# Review of a nanobody against a TfoX N-terminal domain-containing protein

The starting design was a nanobody (VHH) with this sequence: QLQLVESGGGLVQAGGSMRLSCAASRNGDIAYYGWHRQAPGKQRELVAKIGGDRPSYADSVKGRFTISRDNTKNTVYLQMNSLKVEDTAVYYCAADDMNEFEDYWGQGTQVTVSS

Its target was a TfoX N-terminal domain-containing protein from Actinomycetes, or possibly one domain of it: MTYDEGLAQRIRERLGEQPAVTEKRMFGGLAFLLHGNMTVAVSDEEVVVRVGTDGSEQALARPEARPMDFTGRPMRGWVTVSGPALAEDAVLDHWITTAVAFADTLPPK

Predicted starting complex, target first:
């Protein structure tokens, strides 16, 4: 209802079915977690990607990405990726790889 | 723990207006605030949500309802105009917490629209 289910399925396929990957439905979207740490979330037709503070500058250099601003304040270490750009598999692959790479630097939860 | 307390419900005539308020105990790390409603015998449905300054609405309320928030007061609002009998429901405030990846819910406030 509150997120593009087709986009969510494409993300699910790329993350793979494995115990380390879990999904958390919230009213605002669907979050994918790796070892309990969020990697990406789908909200409406957009994807929120966790890239970490050190990764933000490089991520925001891409034209499809913009700063994430939840609750009226910037959330450093997160970016929003536009839905139309994600129609291209190579773009989606890039962002999933980026998110997983950052999530792998975090201690499991 | 995040606490959400709704207020502003009551009885209103069809065609009338009403504003609901939802006070939150904190505001950091909340991705979305939303208003849901549940009519008797029906499933709860999302009516409006707001992430940052970007609202979205269910088709059934577009053009009649407006969600907004005031971060200085940790309060989210639902302005309901041109109310219909079909809008009668318990309205719940909800929030998605990015810290715990949980959603939190208020206890609800009754809105009754009379013909």
């Amino acid at each position: 209802m509150t997120y593009d289910e087709g986009l969510a399925q494409r993300i699910r396929e790329r993350l793979g079915e494995q115990p380390a990957v879990t999904e958390k439905r919230m009213f605002g979207g669907l979050a994918f977690l790796l070892h309990g740490n969020m990697t990406v979330a789908v909200s409406d037709e957009e994807v929120v990607v966790r890239v970490g503070t050190d990764g933000s500058e490089q991520a925001l250099a891409r034209p499809e990405a913009r700063p994430m601003d939840f609750t009226g304040r910037p959330m450093r270490g997160w970016v929003t990726v536009s839905g139309p750009a994600l129609a291209e598999d190579a773009v989606l692959d890039h962002w999933i790889t980026t998110a997983v790479a950052f999530a792998d630097t975090l201690p499991p939860k | 723990q995040l606490q959400l307390v709704e207020s502003g419900g009551g009885l209103v005539q069809a065609g009338g207006s009403m504003r609901l308020s939802c006070a939150a105990s904190r505001n950091g790390d909340i991705a979305y605030y939303g208003w849901h409603r549940q009519a008797p015998g029906k499933q709860r449905e999302l009516v409006a949500k707001i992430g940052g300054d970007r609202p979205s609405y269910a088709d059934s309320v577009k053009g009649r309802f407006t969600i907004s928030r005031d971060n200085t007061k940790n309060t989210v609002y639902l302005q309901m105009n041109s109310l219909k009998v079909e809008d009668t429901a318990v309205y719940y405030c909800a929030a998605d917490d990015m810290n715990e990846f949980e959603d939190y819910w208020g206890q609800g406030t009754q809105v009754t629209v009379s013909s």

Numbering runs sequentially along each chain and follows no antibody scheme. Every structure and verdict here came from computation, and none from measurement.

The nanobody sat around F27, in a target loop, touching it with Y32 of CDR1, framework residues H36 and L46, and A94 and D96 of CDR3. Further along CDR3, M98 and F101 covered a hydrophobic patch on the target's strands, formed by L33, M38 and W78. Binder K49 and E102 made salt bridges to target D44 and K24, respectively. Each step swapped binder residues in the best design so far, called the reference, and was judged against it.

Step 1. G34V replaced a CDR1 glycine that grazed target F27. The prediction flagged it as probably indistinguishable from the reference, and it was not kept. Valine packed against target F27, but binder Y32 lost its contact with that ring, so the gain and loss may have cancelled.

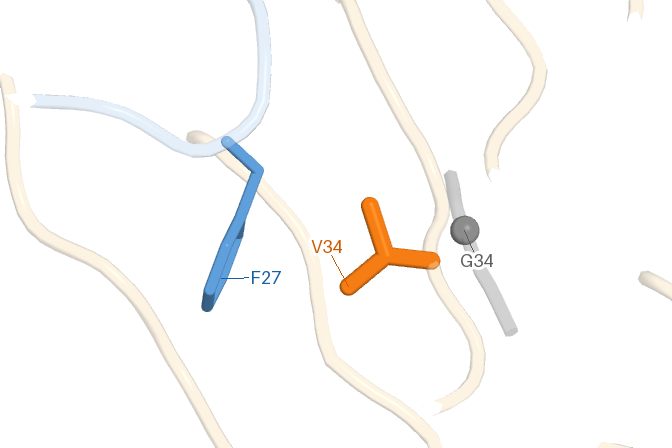
G34V beside target F27, with the old residue in gray, the new one in orange and the target's residues in blue. These views use one predicted model apiece and draw its polar contacts as dashes; the text follows the consensus of the predictions, so the two can differ.

Step 2. F101S removed a CDR3 ring that lay against target L33 and M38. Against this target, the swap made for a better predicted binder, which became the reference. Serine touched target N37 and hydrogen-bonded to the backbone of M38, while binder D96 gained a salt bridge to target K24. A small polar side chain may have let the loop settle where it could reach the target's backbone.

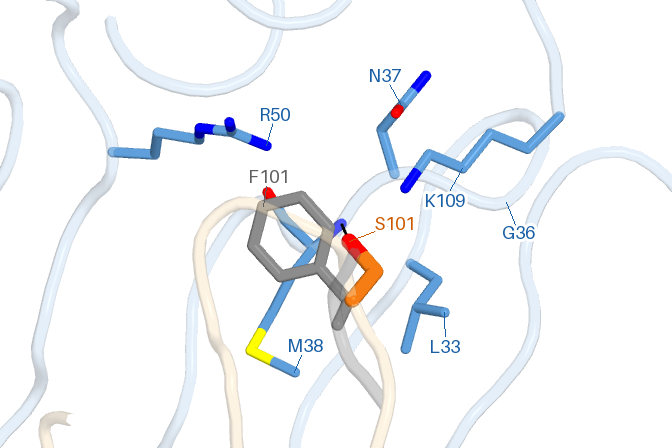
F101S near target L33, N37 and M38, with the old binder laid onto the new pose.

Step 3. G52R and S101H came together. The CDR2 glycine had only brushed target D69 and F70, while the serine held target N37 and the M38 backbone. As I read the prediction, the pair was a large loss for binding, and it was dropped. No reliable pose emerged. Either larger side chain could have crowded the interface, but their effects could not be separated.

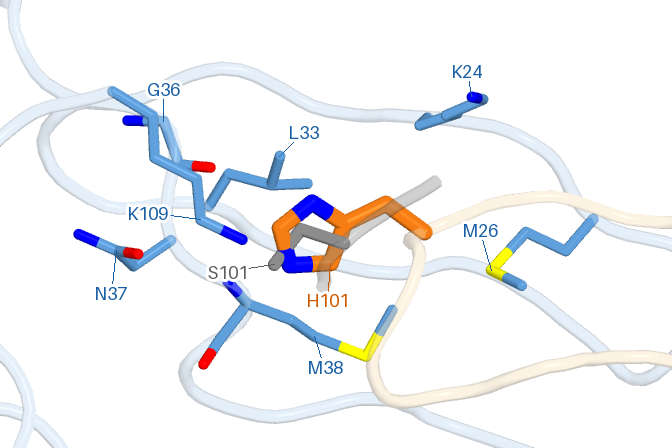
S101H, with target residues including L33, N37, M38 and K109.

Step 4. M98V shortened a CDR3 side chain that rested on target M38, M68 and W78. The computed verdict was destabilizing for binding, so methionine stayed. Valine kept target W78 and reached F27 and M75, but gave up M38 and M68, and binder H36 and L46 came away from target F27. The patch seemed to suit methionine's length and flexibility.

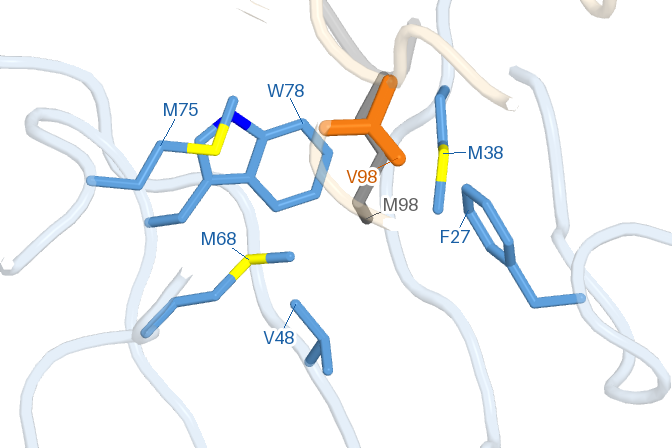
M98V among target F27, M38, M68, M75 and W78.

Step 5. N99W replaced a CDR3 asparagine that hydrogen-bonded to target W78 and, through its backbone, to target R50. This variant was predicted to bind the target worse and was set aside. Tryptophan lay against target M75 and W78 but made neither bond, which suggested that the added hydrophobic surface did not repay the lost polar contacts.

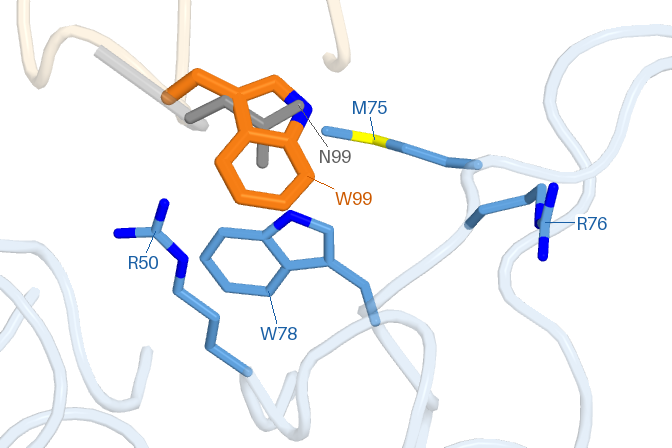
N99W near target R50, M75 and W78.

Step 6. G28D put an acid at a binder CDR1 position just within reach of target R73. It left the nanobody an equally good binder in the model, and the reference stood. Aspartate found no lasting partner on the target, so the nearby opposite charge apparently offered little.

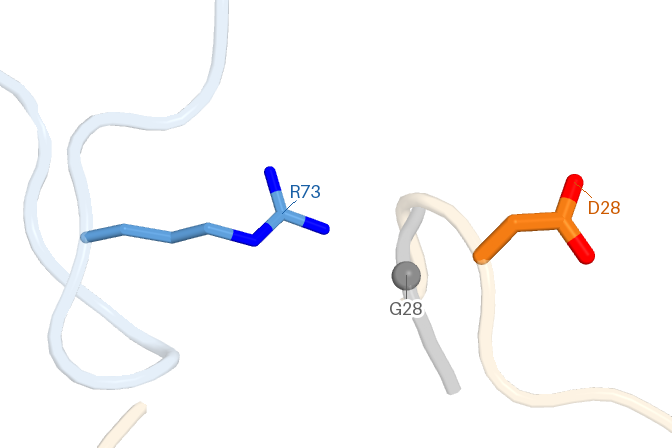
Binder G28D and target R73.

Step 7. S56N enlarged a CDR2 residue that touched target M1. Its predicted binding was flagged as probably no different from the reference's, and serine stayed. Asparagine touched the same methionine, seemingly adding nothing with its amide.

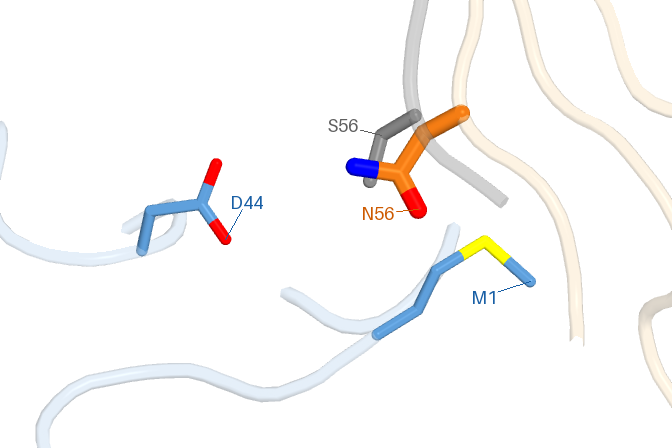
S56N beside target M1 and D44.

Step 8. Y32R and E102L were paired. The CDR1 tyrosine had contacted target M26, F27 and F70, while the CDR3 glutamate by now only skimmed target K24. Together they made for an essentially unchanged binder in the prediction, and neither was kept. Of the tyrosine's partners, arginine retained only F27, and leucine stayed at the fringe of target K24. A new hydrogen bond from the backbone of binder S101 to that lysine may have offset the lost packing.

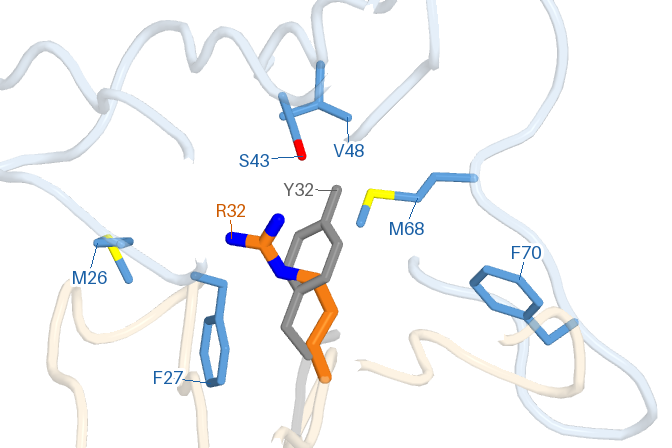
Y32R, with target residues including M26, F27, S43 and F70.

Step 9. G34W returned to the CDR1 glycine at the edge of target F27. On my reading, it was a predicted loss for binding, and glycine remained. The complex could not be modelled with confidence. Since valine had been tolerated, the likeliest explanation was room for a modest side chain but not for an indole.

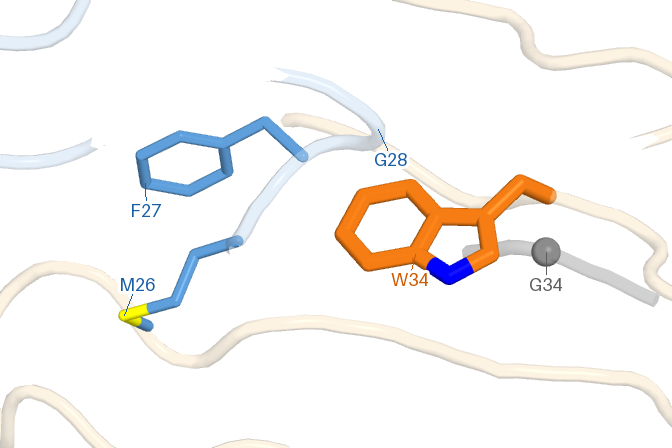
G34W near target M26, F27 and G28.

Step 10. Y33F took the hydroxyl off a CDR1 tyrosine that had only marginal contact with target F27. The computed verdict was neutral for binding, and the reference was unchanged. Phenylalanine was just as peripheral, so the hydroxyl appeared dispensable.

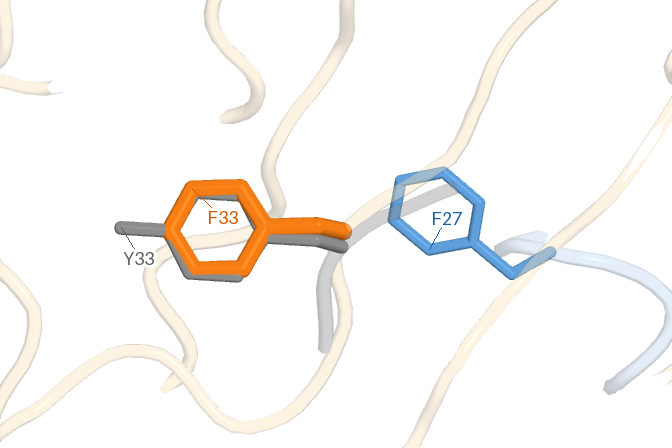
Y33F and target F27.

Step 11. Y33I exchanged the same tyrosine, on the rim of target F27, for a branched aliphatic residue. The upshot was a variant expected to bind worse, and it was discarded. Isoleucine also scarcely met target F27. The salt bridge from binder D96 to target K24 disappeared, but it had done so in neutral steps too, so the contacts did not explain the result. An aromatic ring here may have supported the loop's shape.

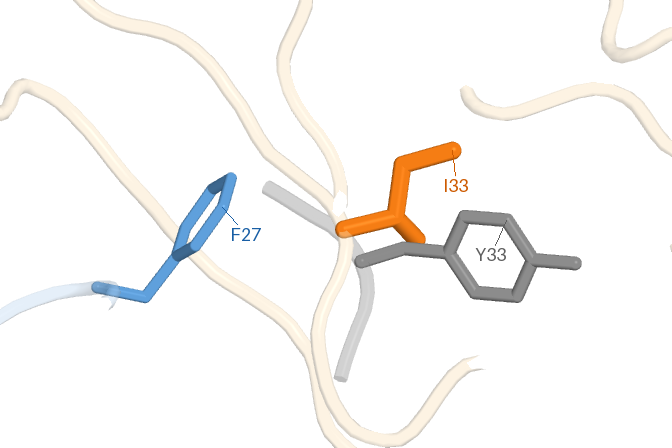
Y33I and target F27.

Step 12. E100Q neutralized a CDR3 glutamate that held target K109 by both a salt bridge and a backbone hydrogen bond. It left predicted binding about as good as before and was not carried forward. Glutamine kept only the backbone bond, suggesting that the charge pair was worth little, as is common where water competes for the charges.

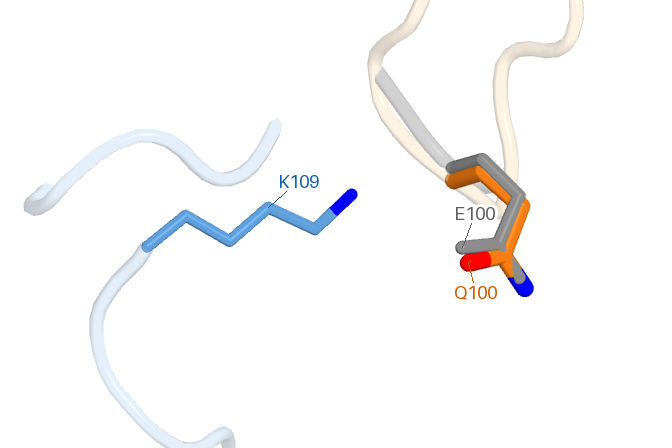
E100Q beside target K109.

Step 13. G51L and D103T changed a CDR2 glycine that lightly touched target F70 and a CDR3 aspartate that formed a salt bridge with target K24. The prediction flagged the pair as probably tighter, and both entered the reference. Leucine packed against target M68, while threonine gave up the bridge and only grazed target M26. Binder Y32 gained a hydrogen bond to the backbone of target G28, and binder S56 gained one to target D44. Added hydrophobic contact and a shifted fit were plausible causes, but neither swap was tested alone.

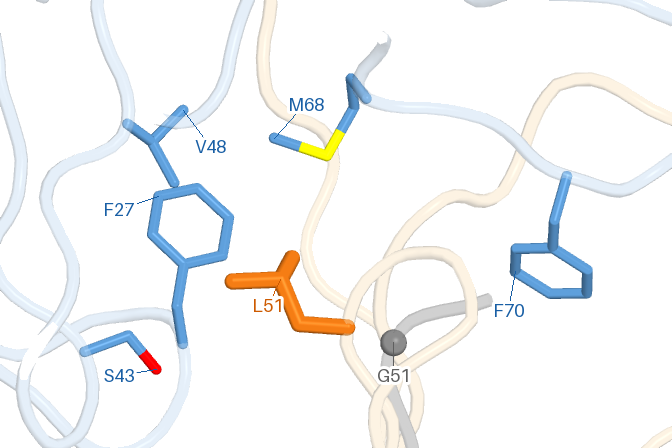
G51L, with target residues including V48, M68 and F70.

Step 14. S56T added a methyl group to the CDR2 serine now hydrogen-bonded to target D44. It made for a worse predicted binder, and serine was retained. Threonine preserved that bond and also touched target M1, so the contacts offered no clear reason. Branching close to the backbone may have been awkward, although the tolerated asparagine had been tried on an earlier reference.

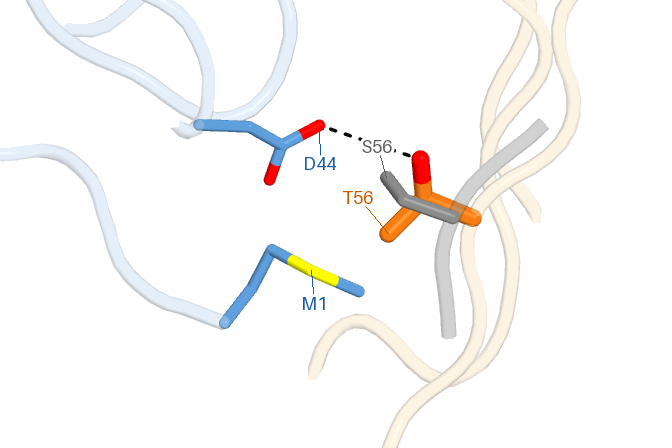
S56T beside target M1 and D44.

Step 15. S101K replaced the CDR3 serine, whose backbone in this reference hydrogen-bonded to target K24. I read the computed result as a loss for binding, and the reference held. Lysine kept that bond, touched target L33 and bonded to the backbone of target G36, but it brought a positive charge close to target K109. Repulsion, along with binder L46 and K49 lifting off target M1, may have outweighed the additions.

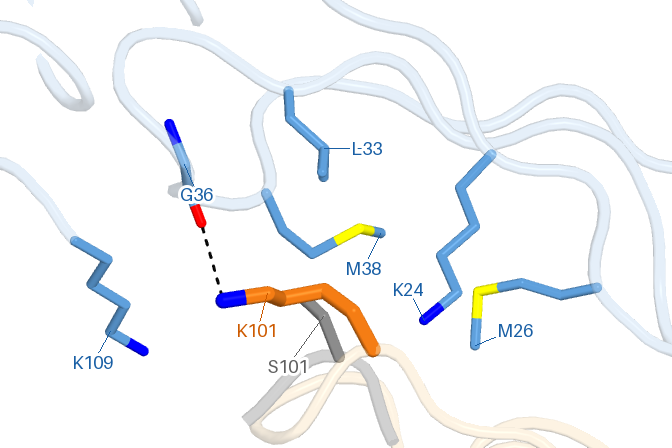
S101K among target K24, L33, G36 and K109.

Step 16. S101R put arginine in place of the same serine, with its backbone bond to target K24. The modelled verdict was destabilizing for binding, and serine again stayed. Arginine made the contacts lysine had made and added target M38, but it too sat near target K109. Charge probably contributed, though the uncharged phenylalanine had also trailed serine, which pointed to bulk as a shared problem.

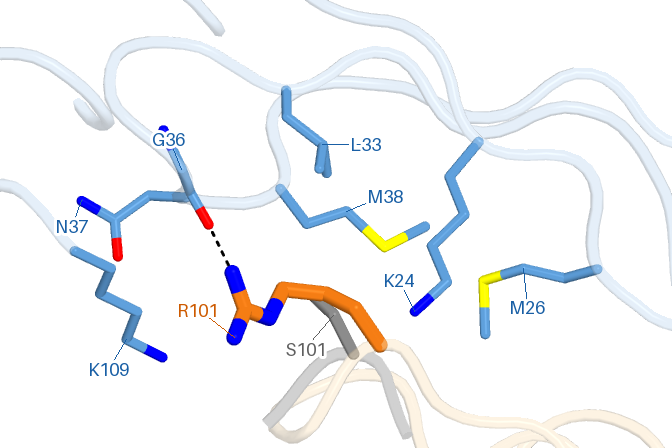
S101R among target K24, L33, G36, M38 and K109.

Step 17. D96L replaced a CDR3 aspartate that lay against target M26 and F27 and hydrogen-bonded to the F27 backbone. The swap left the nanobody a stronger predicted binder and entered the reference. Leucine lost the hydrogen bond but kept both packing partners and added target M38. Binder H36 regained target F27, although binder L51 left target M68. These nonpolar surroundings probably suited leucine better than a carboxylate, which is costly to strip of water.

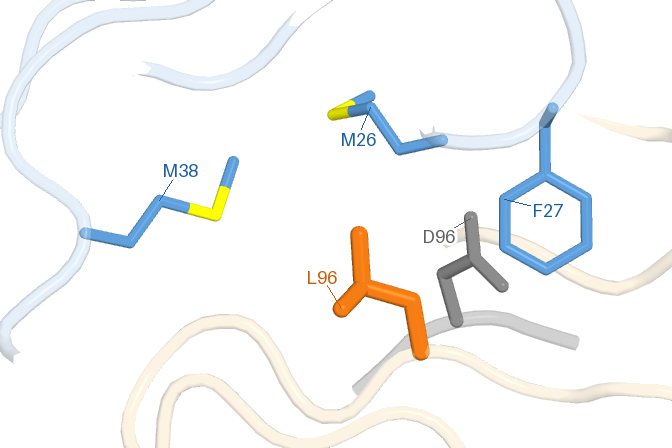
D96L among target M26, F27 and M38.

The best design overall carried G51L, D96L, F101S and D103T. It had a confidently modelled interface and was predicted to bind far better than the start.

Its sequence was: QLQLVESGGGLVQAGGSMRLSCAASRNGDIAYYGWHRQAPGKQRELVAKILGDRPSYADSVKGRFTISRDNTKNTVYLQMNSLKVEDTAVYYCAALDMNESETYWGQGTQVTVSS

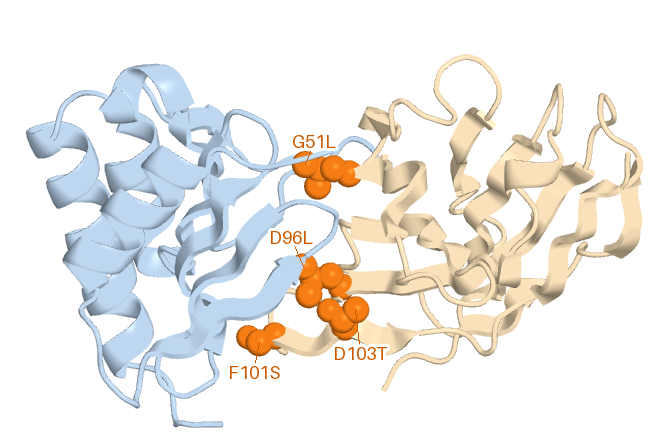
The final complex, with the target in pale blue, the binder in pale orange and the side chains that differ from the start as orange spheres.

The predictions favored a binder that enclosed target F27 and covered the neighboring methionine-rich surface. Binder Y32, H36, L46, K49, A94 and L96 surrounded the ring, while M98 spanned target M38, V48, M68, M75 and W78. On the binder, the preferred side chains were a hydrophobic one at 96, a long flexible one at 98, a hydrogen-bonding asparagine at 99, a small polar one at 101 and an aromatic one at 33. Leucine at 51 and threonine at 103 were supported only as a pair. Binder K49 and R54 made salt bridges to target D44, though neither was varied, while the charge at binder position 100 appeared optional.

The predictions disfavored tryptophan at binder positions 34 and 99, isoleucine at 33, threonine at 56, valine at 98, and bulky or positively charged residues at 101, near target K109. Extra contacts alone did not ensure better predicted binding, which seemed to depend on matching each side chain's size and polarity to its surroundings.